Scientist: Which surface of the target does this minibinder cover?

Colleague: The target is a CENP-V/GFA domain-containing protein from Pseudomonadota, possibly just one domain. The binder lies across an exposed loop, a neighboring strand and the start of a helix. All structures here are models, and every binding outcome is predicted from them rather than measured.

Scientist: These are the starting sequences.

Target: MPAPLSGSCLCGAIRYTIGAPVTELRACHCKHCQKSSGAGGSVNAMMPSSAFTITQGTPKRFDVKADSGRSLCRYFCVDCGSPIYSHRATTPETVSVRIGTVDNAGDMKITGNIWTRSARPWATIGPETKQFPGQPDAPPAR

Binder: PRRFTLADLMDYFRRQPDGRTMLDYAEARLAEEARVTDPAERRRIRRTIADVLAFHYVRANGLGPDAAKLRFIADD

Modelled complex:
């Protein structure tokens, strides 16, 4: 999907732009993403923070430490609850944007699925997508 | 540690079958940058282009979370 893209929370209090093309969408099926979405997980576009700009409003931050010991900073609209973006506490220069908040997704498709070991029975995982039982940047599991 | 220029990153994407999206992005942003006179703003634009291309390069090549080890030299 070519740049620029724009997006907002449900109520419109928070608005943003993405100043780079989005070529990959990643579905995360971990339990934290299930709870934070209220669904089978989250769908995200990852990018450098320099490509992502909040143009209106201020999302509230919620920090969580996963069982793996990783800390994640999640940002959401306090007025309507929409999750907007997140980053690891140690790497704020790479952000994960909750792409369901983008205004025009065009023909975007999920290209990768992570944490498939905890995927719910109701989640659809396309067989053509890249699939990882856990994090894709971890050493390969046997 | 090897340093990469923006030209190096664009050359990589020229050789990829699916590299046109990143090239079109970079070329459009460079055309915008050519109309900017403030040197600091020109550097910021080029740095953002390099950040985006380096991010996609790292992911395409499985280099892991150490994308910060890739140093872009803004030779303006």
């Amino acid at each position: 999907m070519p740049a620029p893209l724009s997006g907002s929370c449900l109520c419109g209090a928070i608005r943003y732009t993405i100043g780079a093309p989005v070529t990959e969408l990643r579905a995360c099926h971990c339990k934290h993403c299930q709870k934070s979405s209220g669904a089978g997980g989250s769908v995200n576009a990852m990018m450098p923070s320099s490509a992502f700009t909040i143009t209106q409003g201020t999302p509230k931050r919620f920090d969580v430490k996963a069982d793996s010991g990783r800390s994640l900073c999640r940002y959401f609209c306090v007025d309507c609850g929409s999750p907007i973006y997140s980053h690891r506490a140690t790497t704020p220069e790479t952000v994960s944007v909750r792409i369901g908040t983008v205004d025009n997704a065009g023909d975007m498709k999920i290209t990768g699925n992570i944490w498939t070991r905890s995927a719910r029975p109701w989640a659809t995982i396309g067989p053509e997508t890249k699939q990882f039982p856990g994090q894709p940047d971890a050493p390969p599991a046997r | 540690p090897r340093r990469f220029t923006l030209a190096d990153l664009m050359d990589y994407f020229r050789r990829q079958p699916d590299g046109r999206t990143m090239l079109d992005y970079a070329e459009a942003r460079l055309a915008e940058e050519a109309r900017v006179t403030d040197p600091a703003e020109r550097r910021r634009i080029r740095r953002t282009i390099a950040d985006v291309l380096a991010f996609h390069y790292v992911r395409a090549n499985g280099l892991g979370p150490d994308a910060a080890k890739l140093r872009f030299i803004a030779d303006d």

What touches what?

Colleague: The binder's second helix sets Thr21, Met22 and Tyr25 against target Pro21. From its third helix, Val52 meets target Ala20, and Phe55 covers target Met46, Met47 and Pro48. Binder Asp51 hydrogen-bonds to target Ser50, and binder Arg59 forms a salt bridge with target Glu24, close to the target's like-charged Arg26.

Scientist: Each trial swaps binder residues in the running best. What does p.Thr21Ile + p.Met22Phe + p.Lys69Tyr do?

Colleague: It gives a better predicted binder and becomes the running best. Ile21 and Phe22 keep target Pro21 and add Thr23, so their greasy side chains probably cover that loop more fully. Position 69, in the fourth helix, makes no steady contact either way.

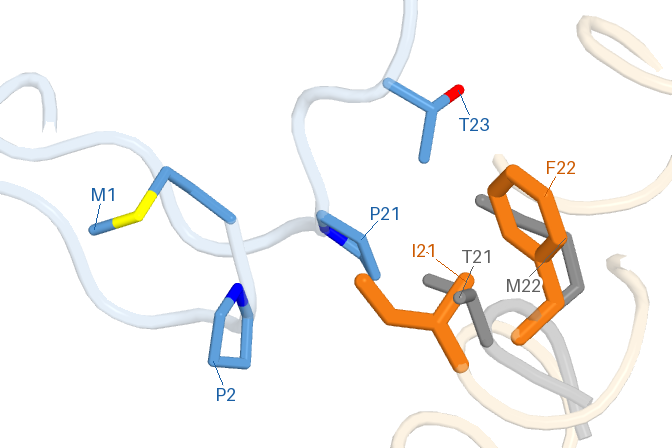
p.Thr21Ile + p.Met22Phe beside target Pro21 and Thr23, with old side chains gray, new ones orange and target residues blue. The close-ups each come from a single predicted structure, whose polar contacts are dashed; a bond that most other predictions lack is treated as absent in the text.

Scientist: And p.Phe55Pro + p.Ala67Leu?

Colleague: The calculation strongly disfavors it and finds no reliable placement. Phe55 spans target Met46, Met47, Pro48 and Thr94, whereas Ala67 only grazes target Glu93. Proline removes the ring and may kink the third helix, though leucine could also contribute.

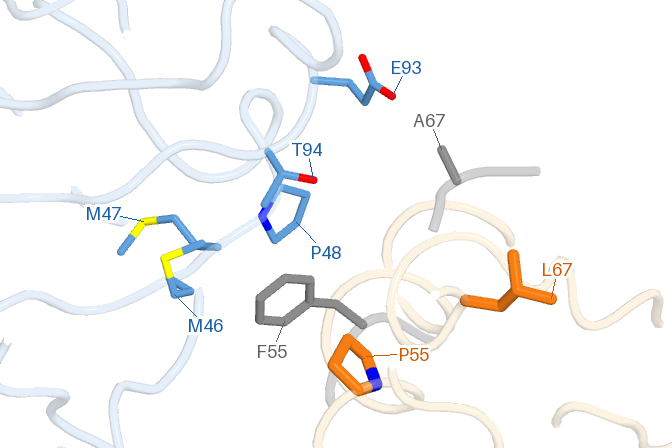
p.Phe55Pro + p.Ala67Leu with target Met46, Met47, Pro48, Glu93 and Thr94.

Scientist: What about p.Val52Phe + p.Phe55Met?

Colleague: It is far less likely to bind, by the model, with no dependable pose. Phenylalanine may crowd target Ala20 where valine fits, and flexible methionine may replace the flat ring at 55 poorly.

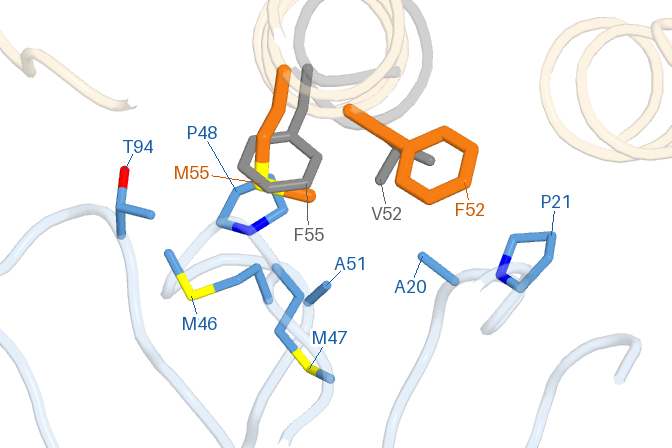
p.Val52Phe + p.Phe55Met with target Ala20, Met46, Met47 and Pro48.

Scientist: How does p.Ile21Thr + p.Arg59Lys fare?

Colleague: The modelled interaction gets weaker. Thr21 keeps target Pro21 but loses Thr23. Lys59 retains the bridge to target Glu24 without sitting close to Arg26, and binder Tyr25 gains a hydrogen bond to the target's Gly19 backbone. Lost loop coverage may outweigh these gains.

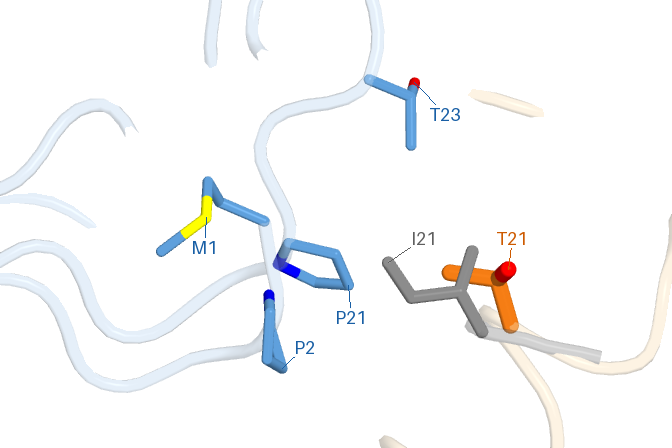
p.Ile21Thr beside target Pro21 and Thr23.

Scientist: Take p.Ile21Tyr + p.Val52Met.

Colleague: That is a far poorer predicted binder, whose position is uncertain. Both swaps lengthen side chains resting on the target loop, at Pro21 and Thr23 or at Ala20, so crowding is plausible.

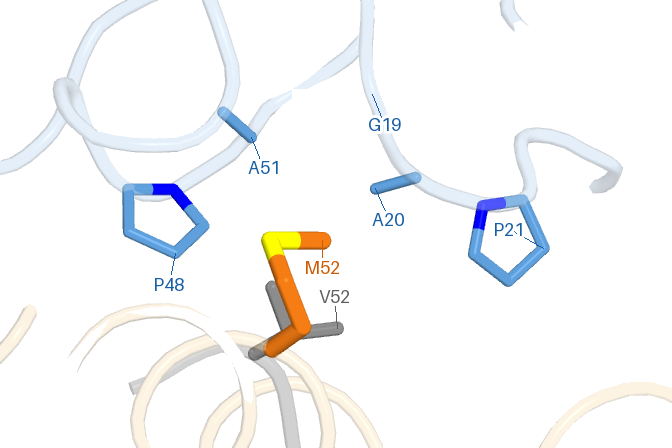
p.Val52Met with target Gly19, Ala20, Pro21 and Pro48.

Scientist: What happens with p.Val52Asn + p.Phe55His + p.Arg59Tyr?

Colleague: The model strongly disfavors it and cannot settle on a pose. More polar groups replace those covering target Ala20 and the Met46 to Pro48 stretch, and tyrosine cannot form a salt bridge with target Glu24. Any of these could matter.

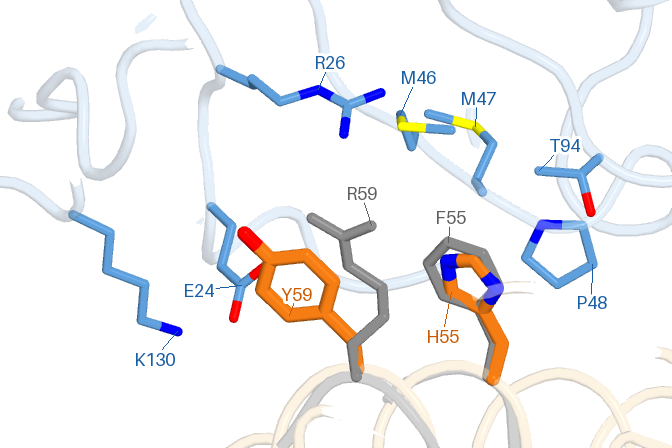
p.Phe55His + p.Arg59Tyr, laid onto the earlier design's pose, with target Glu24, Arg26, Met46 and Pro48.

Scientist: And p.Tyr25His + p.Val52Tyr + p.His56Val?

Colleague: Predicted binding drops sharply, leaving no trustworthy arrangement. Histidine offers less surface than Tyr25 for target Ala20 and Pro21, while tyrosine adds considerable bulk at 52. Binder His56 only skims the target loop, so it seems the least likely cause.

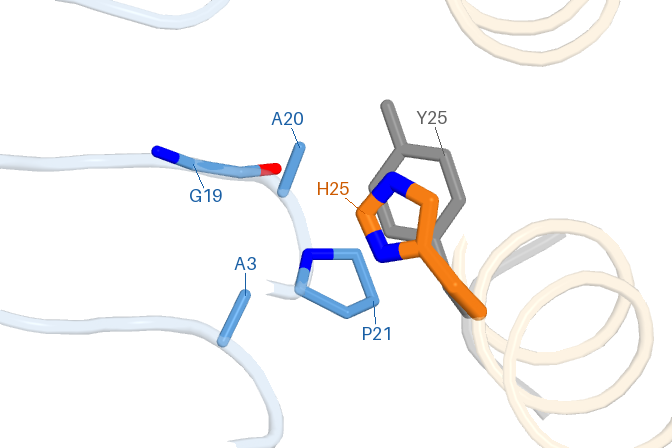
p.Tyr25His with target Ala3, Gly19, Ala20 and Pro21.

Scientist: What of p.Phe22Glu + p.Arg59Lys?

Colleague: It is much less likely to bind, by the model, and has no convincing pose. Lys59 held a pose earlier, so suspicion falls on Glu22. It replaces a ring covering target Pro21 and Thr23 with a negative charge that target Glu24 may repel.

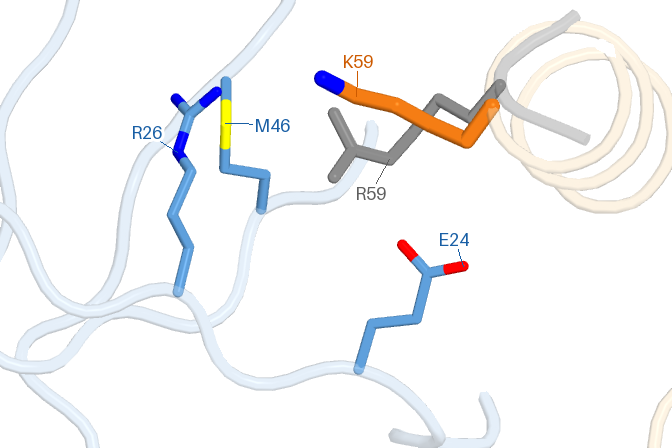
p.Arg59Lys, laid onto the earlier design's pose, with target Glu24, Arg26 and Met46.

Scientist: How about p.Tyr25Asp + p.Val52Leu?

Colleague: The calculation heavily disfavors it, again without a reliable placement. Aspartate brings charge where Tyr25 covers nonpolar target Ala20 and Pro21. Leucine keeps valine's greasiness but may fit Ala20 badly.

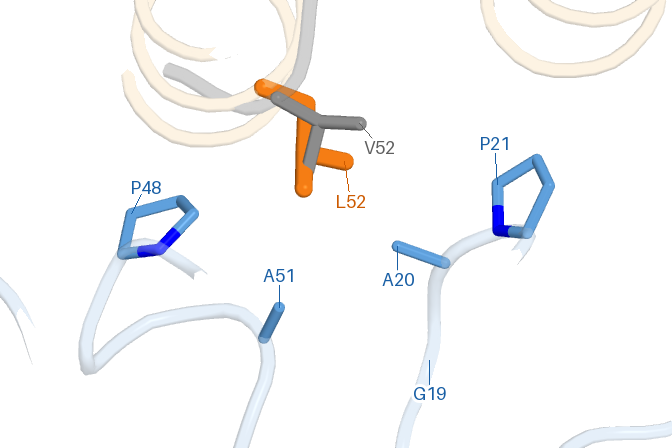
p.Val52Leu with target Gly19, Ala20, Pro21 and Pro48.

Scientist: What comes of p.Phe22Lys + p.His56Leu + p.Arg59Asn?

Colleague: It is a poorer predicted binder, and the pose shifts. Lys22 trades ring contacts for a hydrogen bond to target Thr23 and a salt bridge with Glu24. Leu56 settles against target Pro21. Asn59 gives up arginine's bridge but hydrogen-bonds to target Met46 and Thr111. Meanwhile, binder Asp51 loses its bond to target Ser50, and binder Asp18 approaches like-charged target Glu24. The new polar contacts apparently fail to compensate.

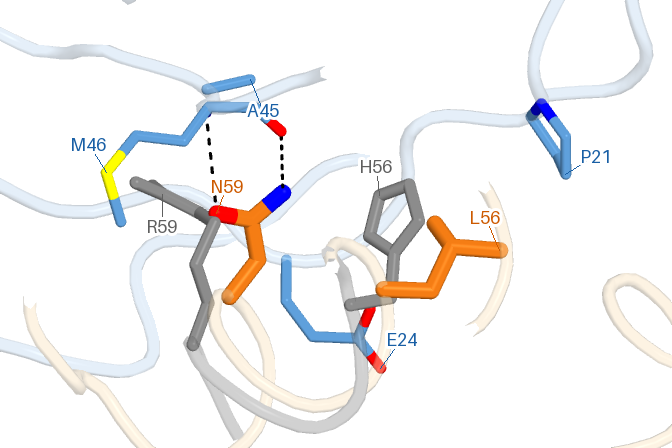
p.His56Leu + p.Arg59Asn, with the old binder laid onto the new pose, beside target Pro21, Glu24 and Met46.

Scientist: And p.Ile21Thr + p.Phe22Leu + p.Glu33Leu?

Colleague: The modelled interaction weakens. Thr21 again loses target Thr23, Leu22 makes no steady contact, and binder Phe55 loses target Thr94. Position 33 has no steady contact either way. Smaller side chains seem to leave the loop underfilled.

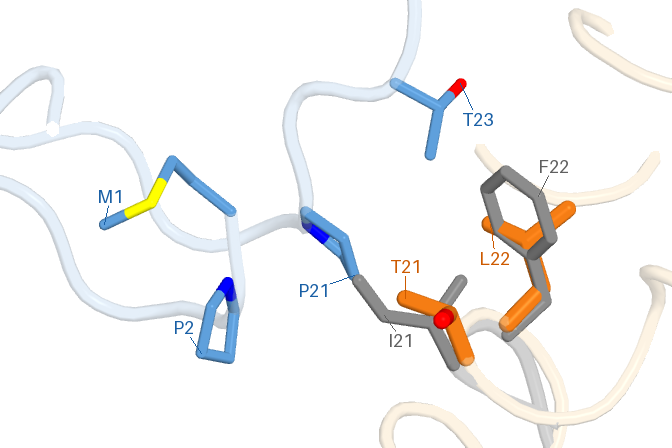
p.Ile21Thr + p.Phe22Leu beside target Pro21 and Thr23.

Scientist: What does p.Pro65Gly + p.Ala67Gly do?

Colleague: This is a far better predicted binder and the new running best. Gly65, in the loop before the fourth helix, makes no steady contact, and Gly67 only brushes target Thr91, Glu93 and Thr94. But binder Asp66 now meets target Thr94, binder Tyr69 reaches target Pro48, and binder Tyr25 hydrogen-bonds to target Gly19. Glycine's backbone freedom may let its neighbors settle onto the target.

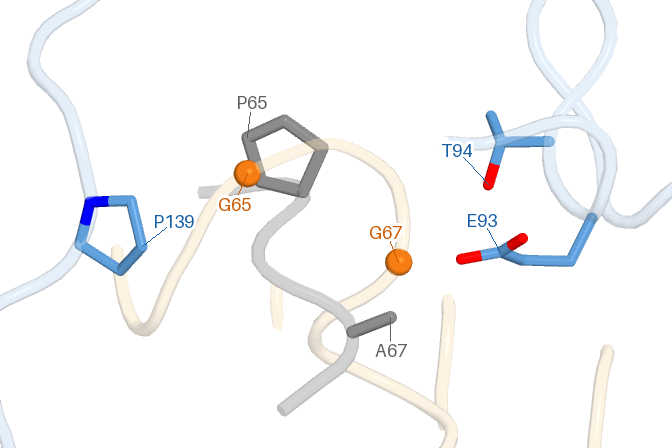
p.Pro65Gly + p.Ala67Gly with target Glu93, Thr94 and Pro139.

Scientist: How does p.Tyr25Trp + p.Asp51Glu + p.Tyr69Gln compare?

Colleague: The calculation disfavors it. Trp25 and Glu51 preserve their predecessors' contacts, but Gln69 loses tyrosine's contact with target Pro48 and its hydrogen bond to the target's Glu93 backbone. Binder Asp66 leaves target Thr94 and pairs with Arg26. Losing Tyr69 is the likeliest cause.

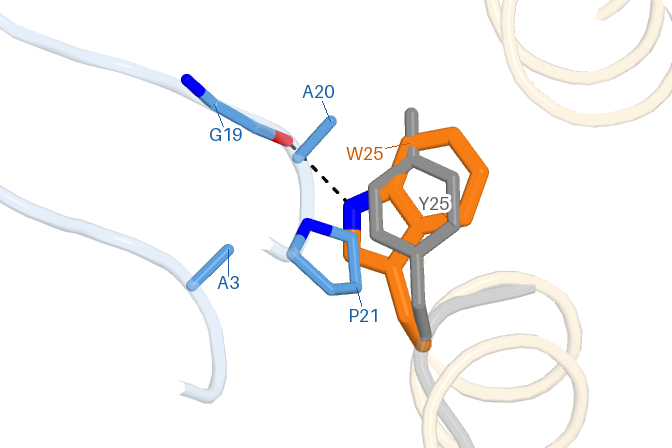
p.Tyr25Trp with target Ala3, Gly19, Ala20 and Pro21.

Scientist: And p.Arg59Lys + p.Gly65Leu?

Colleague: It is less likely to bind, by the model. Lys59 keeps the bridge to target Glu24, and Leu65, like glycine, has no steady partner. The contacts don't explain the drop, though leucine may restrict the binder's loop.

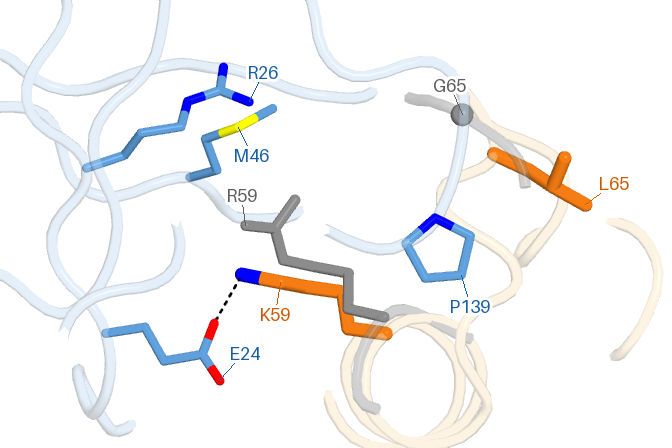
p.Arg59Lys + p.Gly65Leu with target Glu24, Arg26, Met46 and Pro139.

Scientist: What about p.Ile21Phe + p.Phe22Trp + p.Phe55Tyr?

Colleague: Predicted binding is about the same, so the running best stays. Phe21 keeps target Pro21 and Thr23, while Trp22 keeps only Pro21. Tyr55 holds target Met46 and Pro48 but loses Met47 and Thr94, and binder Thr48 gains a hydrogen bond to target Ser50. These rings seem tolerated together, so size alone hardly explains the earlier Tyr21 variant.

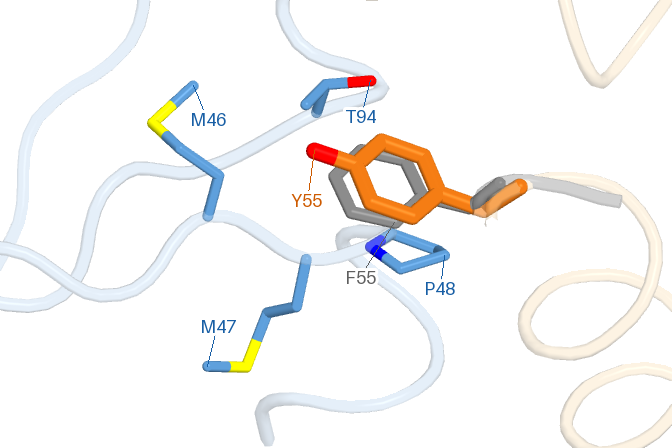
p.Phe55Tyr with target Met46, Met47, Pro48 and Thr94.

Scientist: What happens with p.Asp66Ser + p.Tyr69Lys?

Colleague: The modelled interaction gets much weaker. Asp66 forms a salt bridge with target Arg88, rests on Thr91 and Thr94, and hydrogen-bonds to Thr94 through the backbone. Uncharged serine only grazes target Arg88 and Asp137. Lys69 loses target Pro48 and Glu93, and binder Tyr25, Thr48 and Asp51 also shed contacts. This segment probably steadies the wider interface.

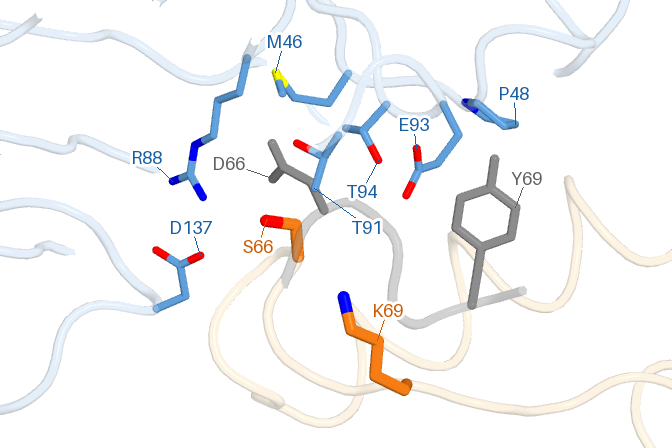
p.Asp66Ser + p.Tyr69Lys with target Pro48, Arg88, Thr91, Glu93 and Thr94.

Scientist: And p.Asp51Glu + p.Phe72Tyr?

Colleague: The calculation favors it, making it the running best. The longer Glu51 keeps aspartate's contact with target Pro48 and its bond to Ser50, while position 72 has no steady contact either way. Binder Ile21 gains target Met1, and binder Tyr25 loses its bond to target Gly19. These changes don't clearly explain the gain.

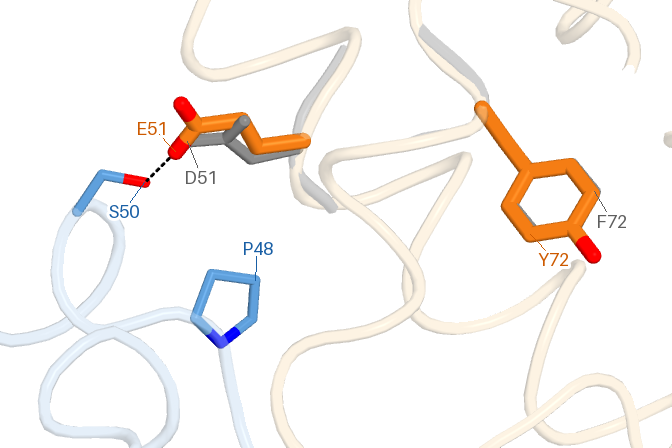
p.Asp51Glu + p.Phe72Tyr with target Pro48 and Ser50.

Scientist: Which design is best overall?

Colleague: That one, a far better predicted binder than the start, with a confidently modelled interface. It carries p.Thr21Ile + p.Met22Phe + p.Asp51Glu + p.Pro65Gly + p.Ala67Gly + p.Lys69Tyr + p.Phe72Tyr.

Final binder: PRRFTLADLMDYFRRQPDGRIFLDYAEARLAEEARVTDPAERRRIRRTIAEVLAFHYVRANGLGGDGAYLRYIADD

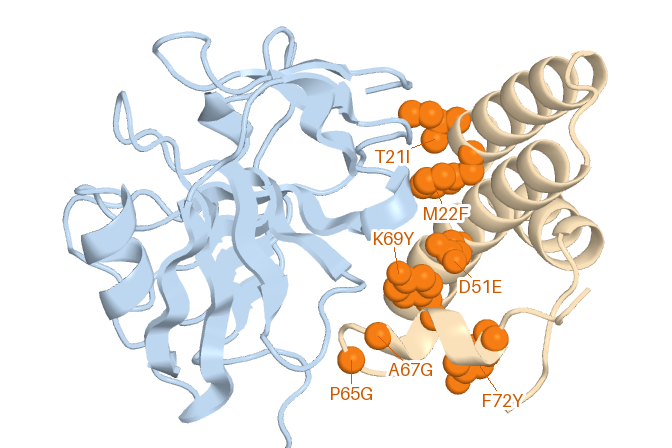
The whole final complex, with the target pale blue, the binder pale orange and side chains that differ from the start as orange spheres.

Scientist: So what does this target want from a binder?

Colleague: Swaps always came in groups, so individual preferences are inferences. The predictions favor substantial hydrophobic side chains at binder positions 21, 22 and 25 over the target's Pro21 loop, compact valine at 52 against target Ala20, and phenylalanine or perhaps tyrosine at 55 over target Met46 and Pro48. Around that core, they favor an acid at 51 for target Ser50 and arginine at 59 for target Glu24. Glycines at 65 and 67 appear to help Asp66 reach target Arg88 and Thr94, and Tyr69 reach target Pro48 and Glu93.

They argue against acids at binder positions 22 and 25, smaller side chains at 21 and 22, proline at 55, and losing Asp66 or Tyr69. Every variant replacing Val52 also lacks a reliable pose, so the predictions favor leaving it alone.